Researcher: How does a small protein grip a surface that mixes greasy side chains, polar backbone and charged groups? The target is a metallopeptidase from Ignisphaera aggregans, and the binder has 63 residues.

Target: MLRYIIDRNIYDVLKDIVTTLDDVFSYILIDRVVVVRSYGSKTKALARIHALPSIWRYVLGKEAMYAIEVVDENFSKLGRDEQIKVLIHELLHIPFKFSGGLRGHGAYVNSRVVDRLYRIYISRKRING

Starting binder: MKKLKLSPEVEEELVILILETRNDEEKIIEFFRKHGASEETLEVARRQLKEGRTLSDDDEDDQ

Backbone model:
């Protein structure tokens, strides 16, 4: 049975990524993204992004909500640099309108873009502290 | 219709509920009722859940 918890430590990493790469991720409403950690999954995936139901818009009168799930069984085995690349990859699935949909793989969501953004992120962290 | 107000912490509880129950309509409706949703609000929520609407219905510009 899958169990989920709010992961505030990985959320802080995610927020740092969005802040450091604000020229790329300025459209992301970080307060509308939640990081969860899952336990008991049999998937090979490292992470997943969930676009949550429209009830936030129509019942709560709020912007879309996204949940980035890190799969503990797989994600916890990664070094921090690989974890950052995984999180960048999941962020790239969020569309520019912050619409509650998901962008598929292609010109914007692929390993080359992730690697380039990771190198920029690391460079900016070394310069800006 | 008056929008239901939830604290950030309660919104997190709703996220967990949705994920753990795989979007179980009855459990989500009961969550809203427990947190003070009006019957009008529950009717809107139930309709949207039954119709399978997502936030993406109006926002498919990147695919």
């Amino acid at each position: 049975m899958l169990r989920y918890i709010i992961d505030r430590n990985i959320y802080d990493v995610l927020k740092d990524i969005v802040t450091t790469l604000d020229d790329v991720f300025s459209y992301i409403l970080i307060d509308r993204v939640v990081v969860v950690r899952s336990y008991g999954s049999k998937t090979k995936a490292l992470a997943r992004i969930h676009a949550l139901p429209s009830i936030w818009r129509y019942v709560l009168g709020k912007e879309a909500m996204y949940a980035i799930e890190v799969v503990d069984e797989n994600f916890s085995k990664l070094g921090r640099d690989e974890q950052i690349k995984v999180l960048i990859h999941e962020l790239l699935h969020i569309p520019f309108k912050f619409s509650g949909g998901l962008r598929g793989h292609g010109a914007y969501v692929n390993s080359r873009v992730v690697d380039r953004l990771y190198r920029i992120y690391i460079s900016r962290k070394r310069i800006n502290g | 219709m008056k929008k239901l107000k939830l604290s950030p912490e309660v919104e997190e509880e709703l996220v967990i509920l949705i994920l753990e129950t795989r979007n179980d309509e009855e459990k989500i409706i009961e969550f809203f009722r427990k947190h003070g949703a009006s019957e009008e609000t529950l009717e809107v929520a139930r309709r949207q859940l039954k119709e399978g609407r997502t936030l993406s219905d109006d926002d498919e510009d990147d695919q």

Modeller: It must cover nonpolar patches without stranding polar groups. At the start, its first helix lies across target Tyr4, Ile6 and Trp56, and its N-terminal loop follows target Tyr58 to Gly61. Every structure and effect here is computed, not measured.

Researcher: What about glutamate 12 to aspartate with arginine 53 to leucine? Glu12 touches target Ile6 and forms a salt bridge with Arg8, while Arg53 has no lasting partner.

Modeller: Predicted binding is unchanged, so the starting sequence remains the working design. The pose shifts, Asp12 keeps target Ile6 but loses the bridge, and Leu53 meets target Leu52 and Pro53. Loss and gain may cancel.

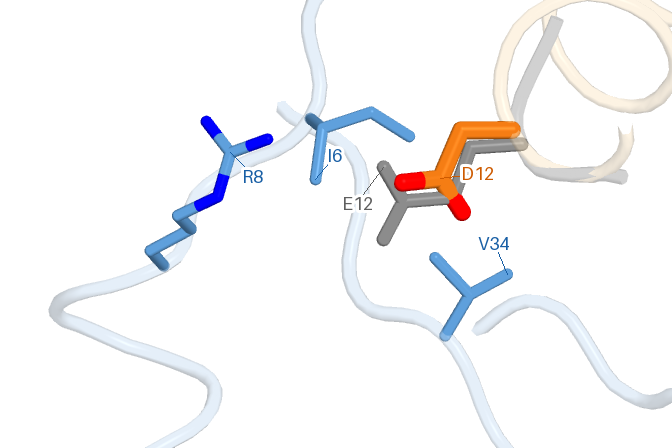
Glutamate 12 to aspartate near target Ile6, Arg8 and Val34, with the old side chain gray, the new one orange and target residues blue. In every panel, a dashed line is a polar contact in that particular model; a bond that most other predictions lack is treated as absent in the text.

Researcher: And methionine 1 to alanine? The methionine only grazes target Tyr58.

Modeller: The modelled interaction is about as strong, and the mutation is dropped. Ala1 has no steady contact, and the binder shifts, trading contacts around target Trp56. The methionine appears to contribute little.

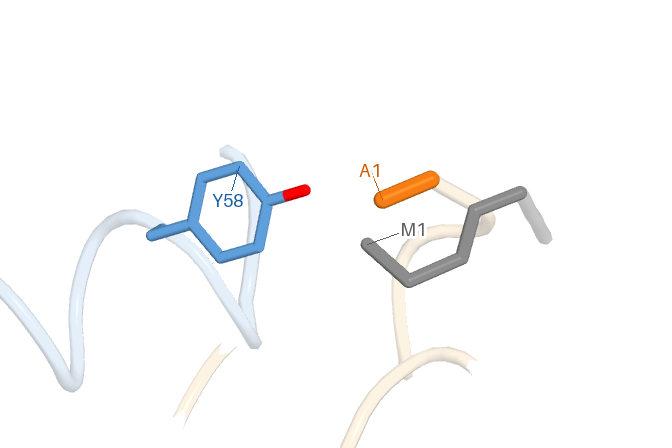
Methionine 1 to alanine beside target Tyr58.

Researcher: Suppose we combine methionine 1 to glutamine with glutamine 63 to isoleucine, at a terminus with no lasting contact?

Modeller: Again predicted binding holds level, and neither is kept. Neither new residue engages the target, which suggests that these end side chains matter little.

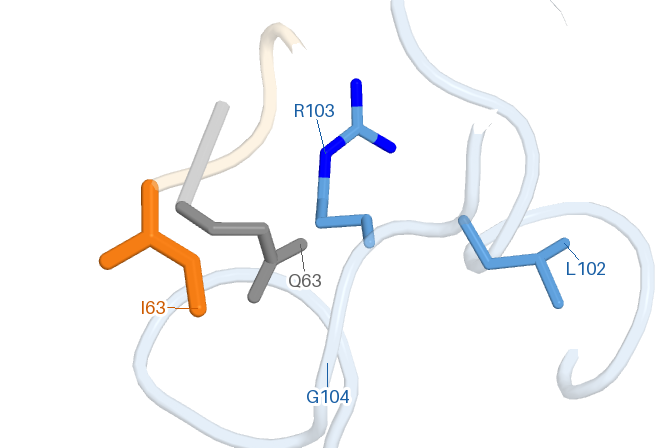
Glutamine 63 to isoleucine near target Leu102, Arg103 and Gly104.

Researcher: Take leucine 4 to lysine, threonine 41 to tyrosine and glutamine 48 to leucine. Leu4 pairs its backbone with target Val59 and touches Leu60, Thr41 brushes target Val59, and Gln48 rests on target Tyr58.

Modeller: This variant is predicted to bind more weakly and is set aside. In a shifted pose, Tyr41 hydrogen bonds to the target's Val59 backbone, but Lys4 loses its contacts and Leu48 only skims target Ile55. Those losses probably outweigh the gain, though no mutation is isolated.

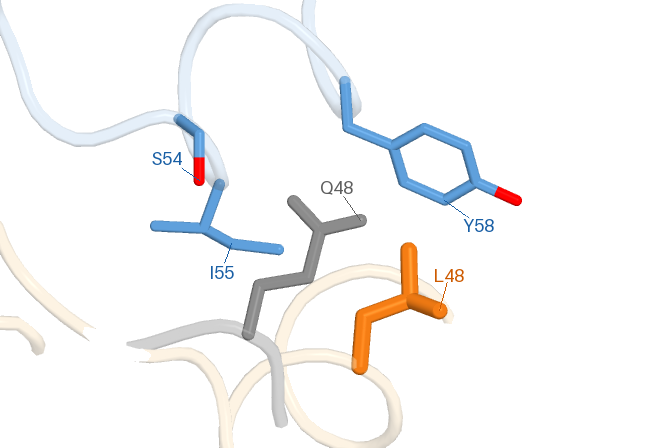
Glutamine 48 to leucine near target Ser54, Ile55 and Tyr58.

Researcher: What does aspartate 61 to serine do, at a tail position with no steady partner?

Modeller: Predicted binding stays much the same, as does the working design. The pose moves, but Ser61 finds no partner either, so this charge seems dispensable.

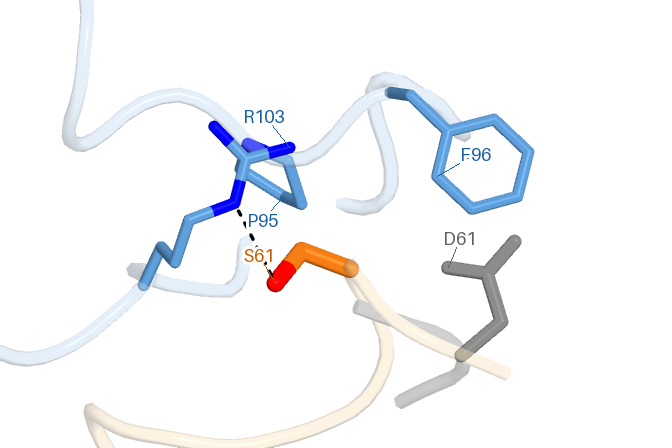
Aspartate 61 to serine near target Pro95, Phe96 and Arg103, with the old binder overlaid on the new pose.

Researcher: And aspartate 57 to serine? That loop residue also lacks a steady contact.

Modeller: The modelled interaction gets stronger, and this becomes the working design. Ser57 pairs backbone to backbone with target Ile49, adds another hydrogen bond to that backbone and touches target His93. A small, neutral hydroxyl plausibly settles against this strand more easily than a carboxylate, especially with target Glu90 nearby.

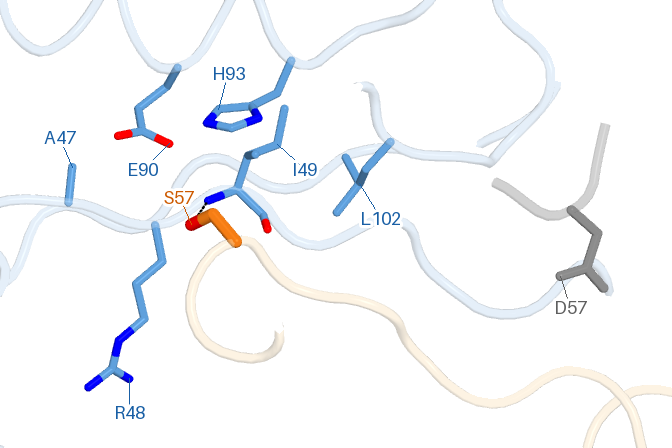
Aspartate 57 to serine near target Arg48, Ile49, Glu90 and His93, with the old binder overlaid on the new pose.

Researcher: How about valine 10 to threonine, asparagine 23 to glutamine and leucine 55 to isoleucine? Val10 has no steady contact, Asn23 grazes target Pro53, and Leu55 pairs its backbone with target Ala51.

Modeller: Predicted binding is improved, and all three carry forward. Thr10 stays unengaged, Gln23 rests on target Pro53, and binder Ile55 keeps the pairing while reaching target Leu102. Binder Glu11 and Ser56 gain hydrogen bonds to target Trp56 and His50, respectively. Isoleucine's preference for extended backbone may help, but the credit cannot be divided.

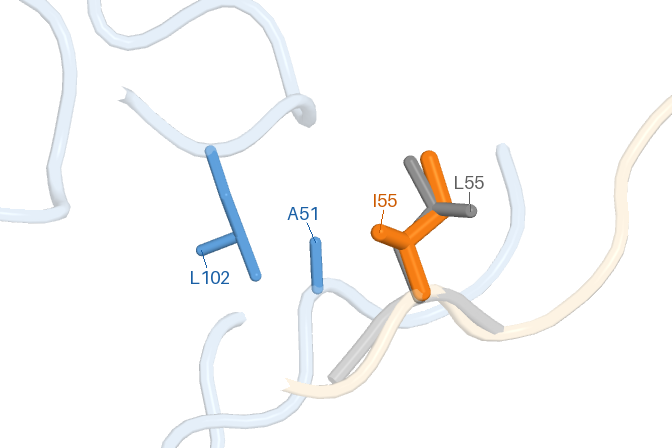
Leucine 55 to isoleucine beside target Ala51 and Leu102.

Researcher: What of glutamate 60 to aspartate? The glutamate lightly touches target Lys44 and Arg48.

Modeller: There is no real change in predicted binding, so Glu60 stays. The shorter aspartate has no steady contact, suggesting that those glancing touches add little.

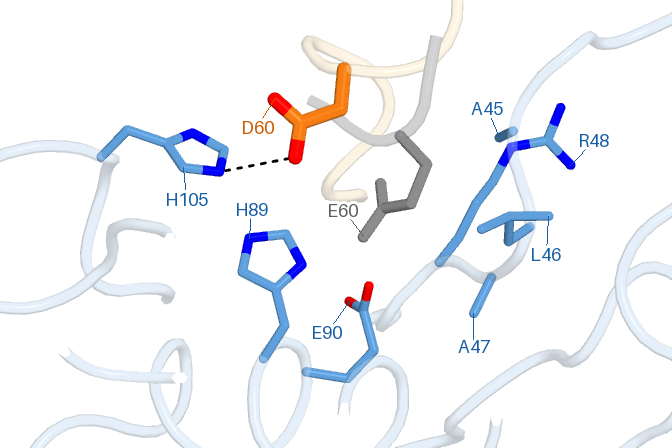
Glutamate 60 to aspartate near target Ala45, Arg48 and His89.

Researcher: In the first helix, Leu14 lies against target Trp56. What happens with leucine 14 to glycine?

Modeller: It is predicted to weaken binding greatly and is rejected. Gly14 hardly reaches the tryptophan, the pose shifts, and binder Val15 and Ile18 lose target Trp56 and Pro53, respectively. Glycine removes nonpolar bulk and tends to destabilize helices, and both effects could contribute.

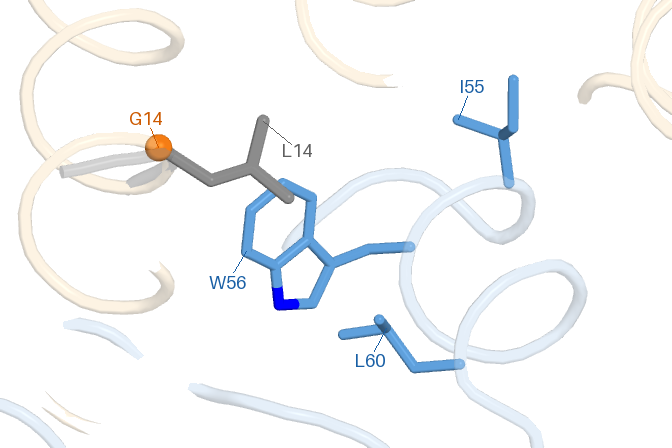
Leucine 14 to glycine near target Ile55, Trp56 and Leu60.

Researcher: And lysine 3 to arginine? Lys3 hydrogen bonds to the target's Tyr58 backbone and lies along Val59, Leu60 and Gly61.

Modeller: Predicted binding is unchanged, and lysine stays. Arg3 keeps the hydrogen bond and all but the Val59 contact, so either long, basic side chain seems to serve.

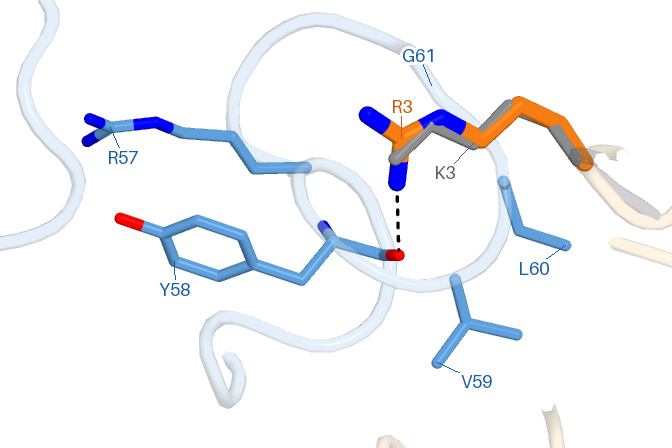
Lysine 3 to arginine beside target Arg57 through Gly61.

Researcher: Consider leucine 4 to serine, serine 57 to proline and glutamine 63 to leucine. Leu4 and Ser57 pair their backbones with target Val59 and Ile49, respectively, while Gln63 has no steady partner.

Modeller: The modelled interaction gets much weaker, and none is adopted. Ser4 touches target Leu60 and Lys62 but loses its pairing, and binder Lys3 loses its hydrogen bond. Pro57 no longer bonds to target Ile49, and Leu63 stays free. Proline has no amide hydrogen to donate, which likely hurts, but two anchors are disturbed together.

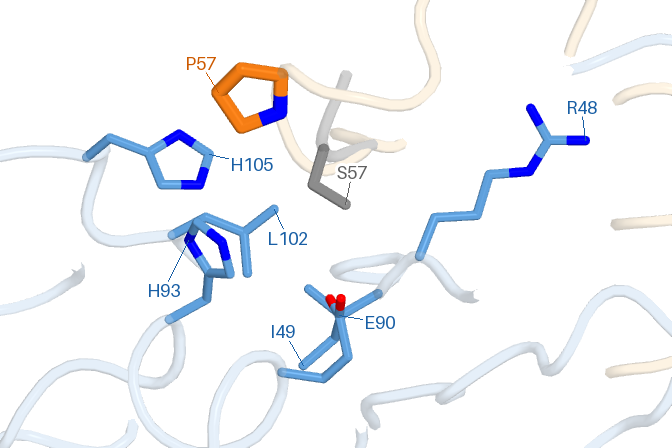
Serine 57 to proline near target Ile49, His93 and His105.

Researcher: What about threonine 54 to isoleucine with serine 56 to threonine? Thr54 skims target His50 through Pro53, and Ser56 hydrogen bonds to target His50.

Modeller: The pair is predicted to bind more tightly and joins the working design. Ile54 nestles against target His50 and Leu52. Thr56 keeps the hydrogen bond and adds packing against target Arg48 and His50. The extra nonpolar surface probably fills space along the strand, though neither mutation is seen alone.

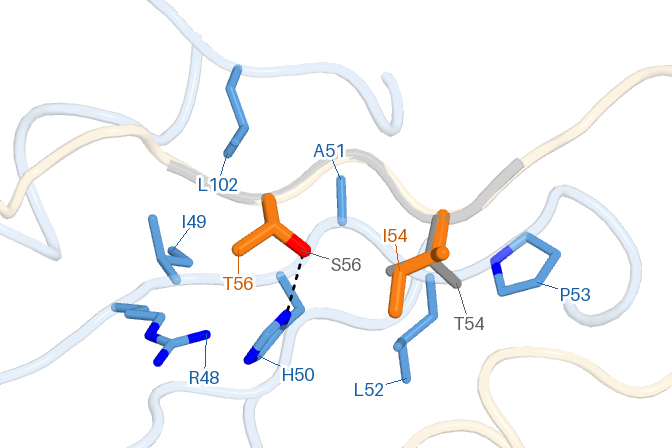
Threonine 54 to isoleucine and serine 56 to threonine beside target Arg48, His50 and Leu52.

Researcher: Then glutamine 23 to methionine with serine 57 to tyrosine? Gln23 touches target Pro53, and Ser57 bonds to target Ile49 and touches His93.

Modeller: Predicted binding is reduced, so the working design stands. Met23 still meets target Pro53. Tyr57 keeps the backbone pairing and contacts target His93, Leu102 and Gly104, but serine's additional hydrogen bond disappears, as does binder Ile54's contact with target Leu52. The ring may displace the loop, although methionine could share responsibility.

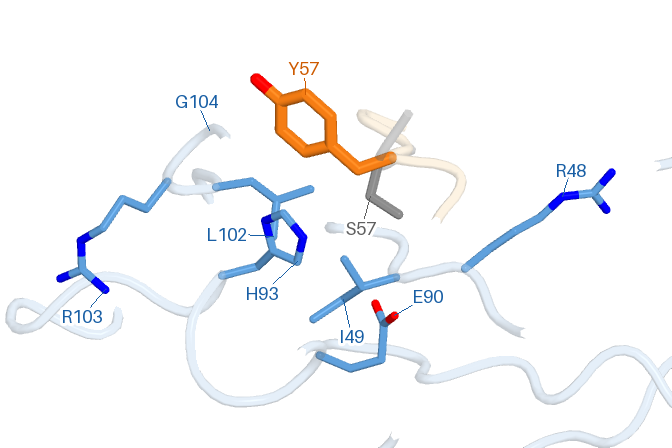
Serine 57 to tyrosine near target Ile49, His93, Leu102 and Gly104.

Researcher: How do isoleucine 16 to phenylalanine, leucine 19 to tryptophan and valine 44 to aspartate fare? Ile16 covers target Tyr4, Ile5 and Ile6, Leu19 meets target Tyr4, Val36 and His50, and Val44 touches target Tyr58.

Modeller: Predicted binding falls sharply, and all are discarded. No reliable arrangement of the complex emerges, so contacts cannot explain the result. Crowding by the rings or burial of the new charge are possibilities.

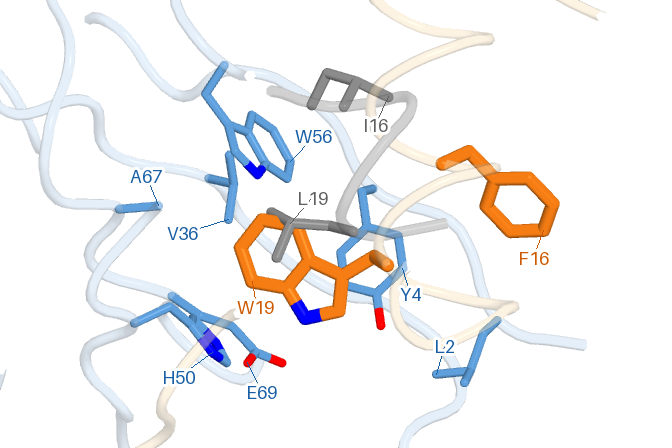
Isoleucine 16 to phenylalanine and leucine 19 to tryptophan near target Tyr4, Val36 and His50.

Researcher: And threonine 56 to glycine? Thr56 lies against target Arg48 and His50 and hydrogen bonds to the latter.

Modeller: This variant is predicted to bind far more weakly, so threonine stays. Gly56 makes only glancing contacts, and binder Ile54 loses target Leu52. Serine and threonine both supply a hydroxyl here, whereas glycine removes it and probably loosens the loop.

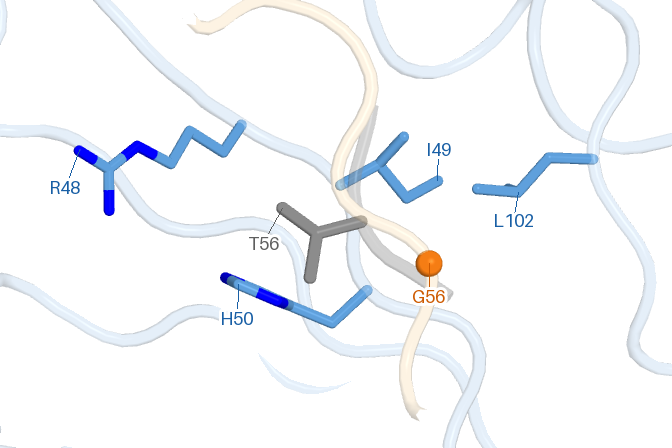
Threonine 56 to glycine near target Arg48, Ile49, His50 and Leu102.

Researcher: What about leucine 19 to tyrosine, phenylalanine 32 to arginine and isoleucine 55 to tryptophan? Leu19 sits among target Tyr4, Val36 and His50, and Phe32 covers target Ile55 and Val59. The binder's Ile55 pairs with target Ala51 and touches Leu102.

Modeller: The modelled interaction is much weaker, and the variant is dropped. Its placement is too uncertain to read contacts. Larger rings might not fit, and arginine is an unlikely match for a greasy patch, but the causes cannot be separated.

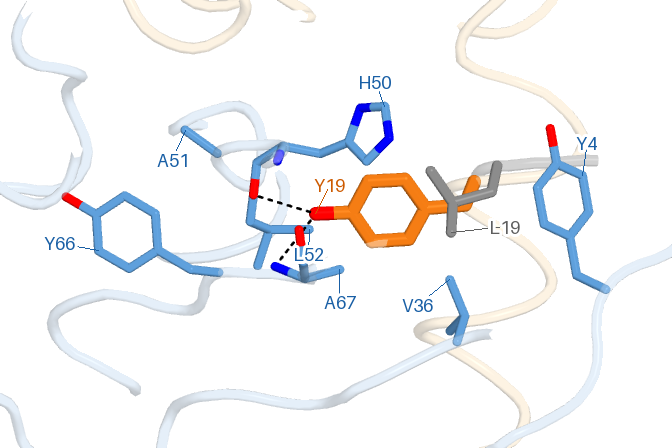
Leucine 19 to tyrosine near target Tyr4, Val36 and His50.

Researcher: Which design comes out best overall?

Modeller: The working design, carrying Thr10, Gln23, Ile54, Ile55, Thr56 and Ser57. It is predicted to bind far more tightly than the start, with a confidently modelled interface.

Final binder: MKKLKLSPETEEELVILILETRQDEEKIIEFFRKHGASEETLEVARRQLKEGRIITSDDEDDQ

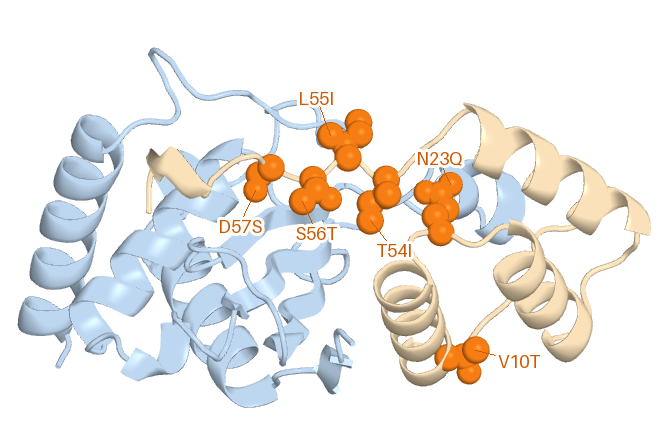
The final complex, with the target pale blue, the binder pale orange and side chains that differ from the start as orange spheres.

Researcher: So what does this target want from a binder?

Modeller: The predictions favor a nonpolar helix face flanked by backbone pairing. Binder Leu14, Val15 and Ile18 cover target Trp56, Ile16 and Leu19 meet target Tyr4, and Phe32 covers target Ile55 and Val59. On one flank, a long basic residue at binder position 3 and leucine at 4 hold the target's Tyr58 to Gly61 stretch. On the other, binder positions 54 to 57 follow the target's Ile49 to Ala51 strand, favoring two isoleucines and then two small hydroxyl side chains, threonine and serine.

The predictions argue against glycine at binder positions 14 and 56, and aspartate at 57. Less certainly, since these come in combinations, they disfavor polar residues at 4, proline or tyrosine at 57, larger rings at 16, 19 and 55, and charges at 32 and 44.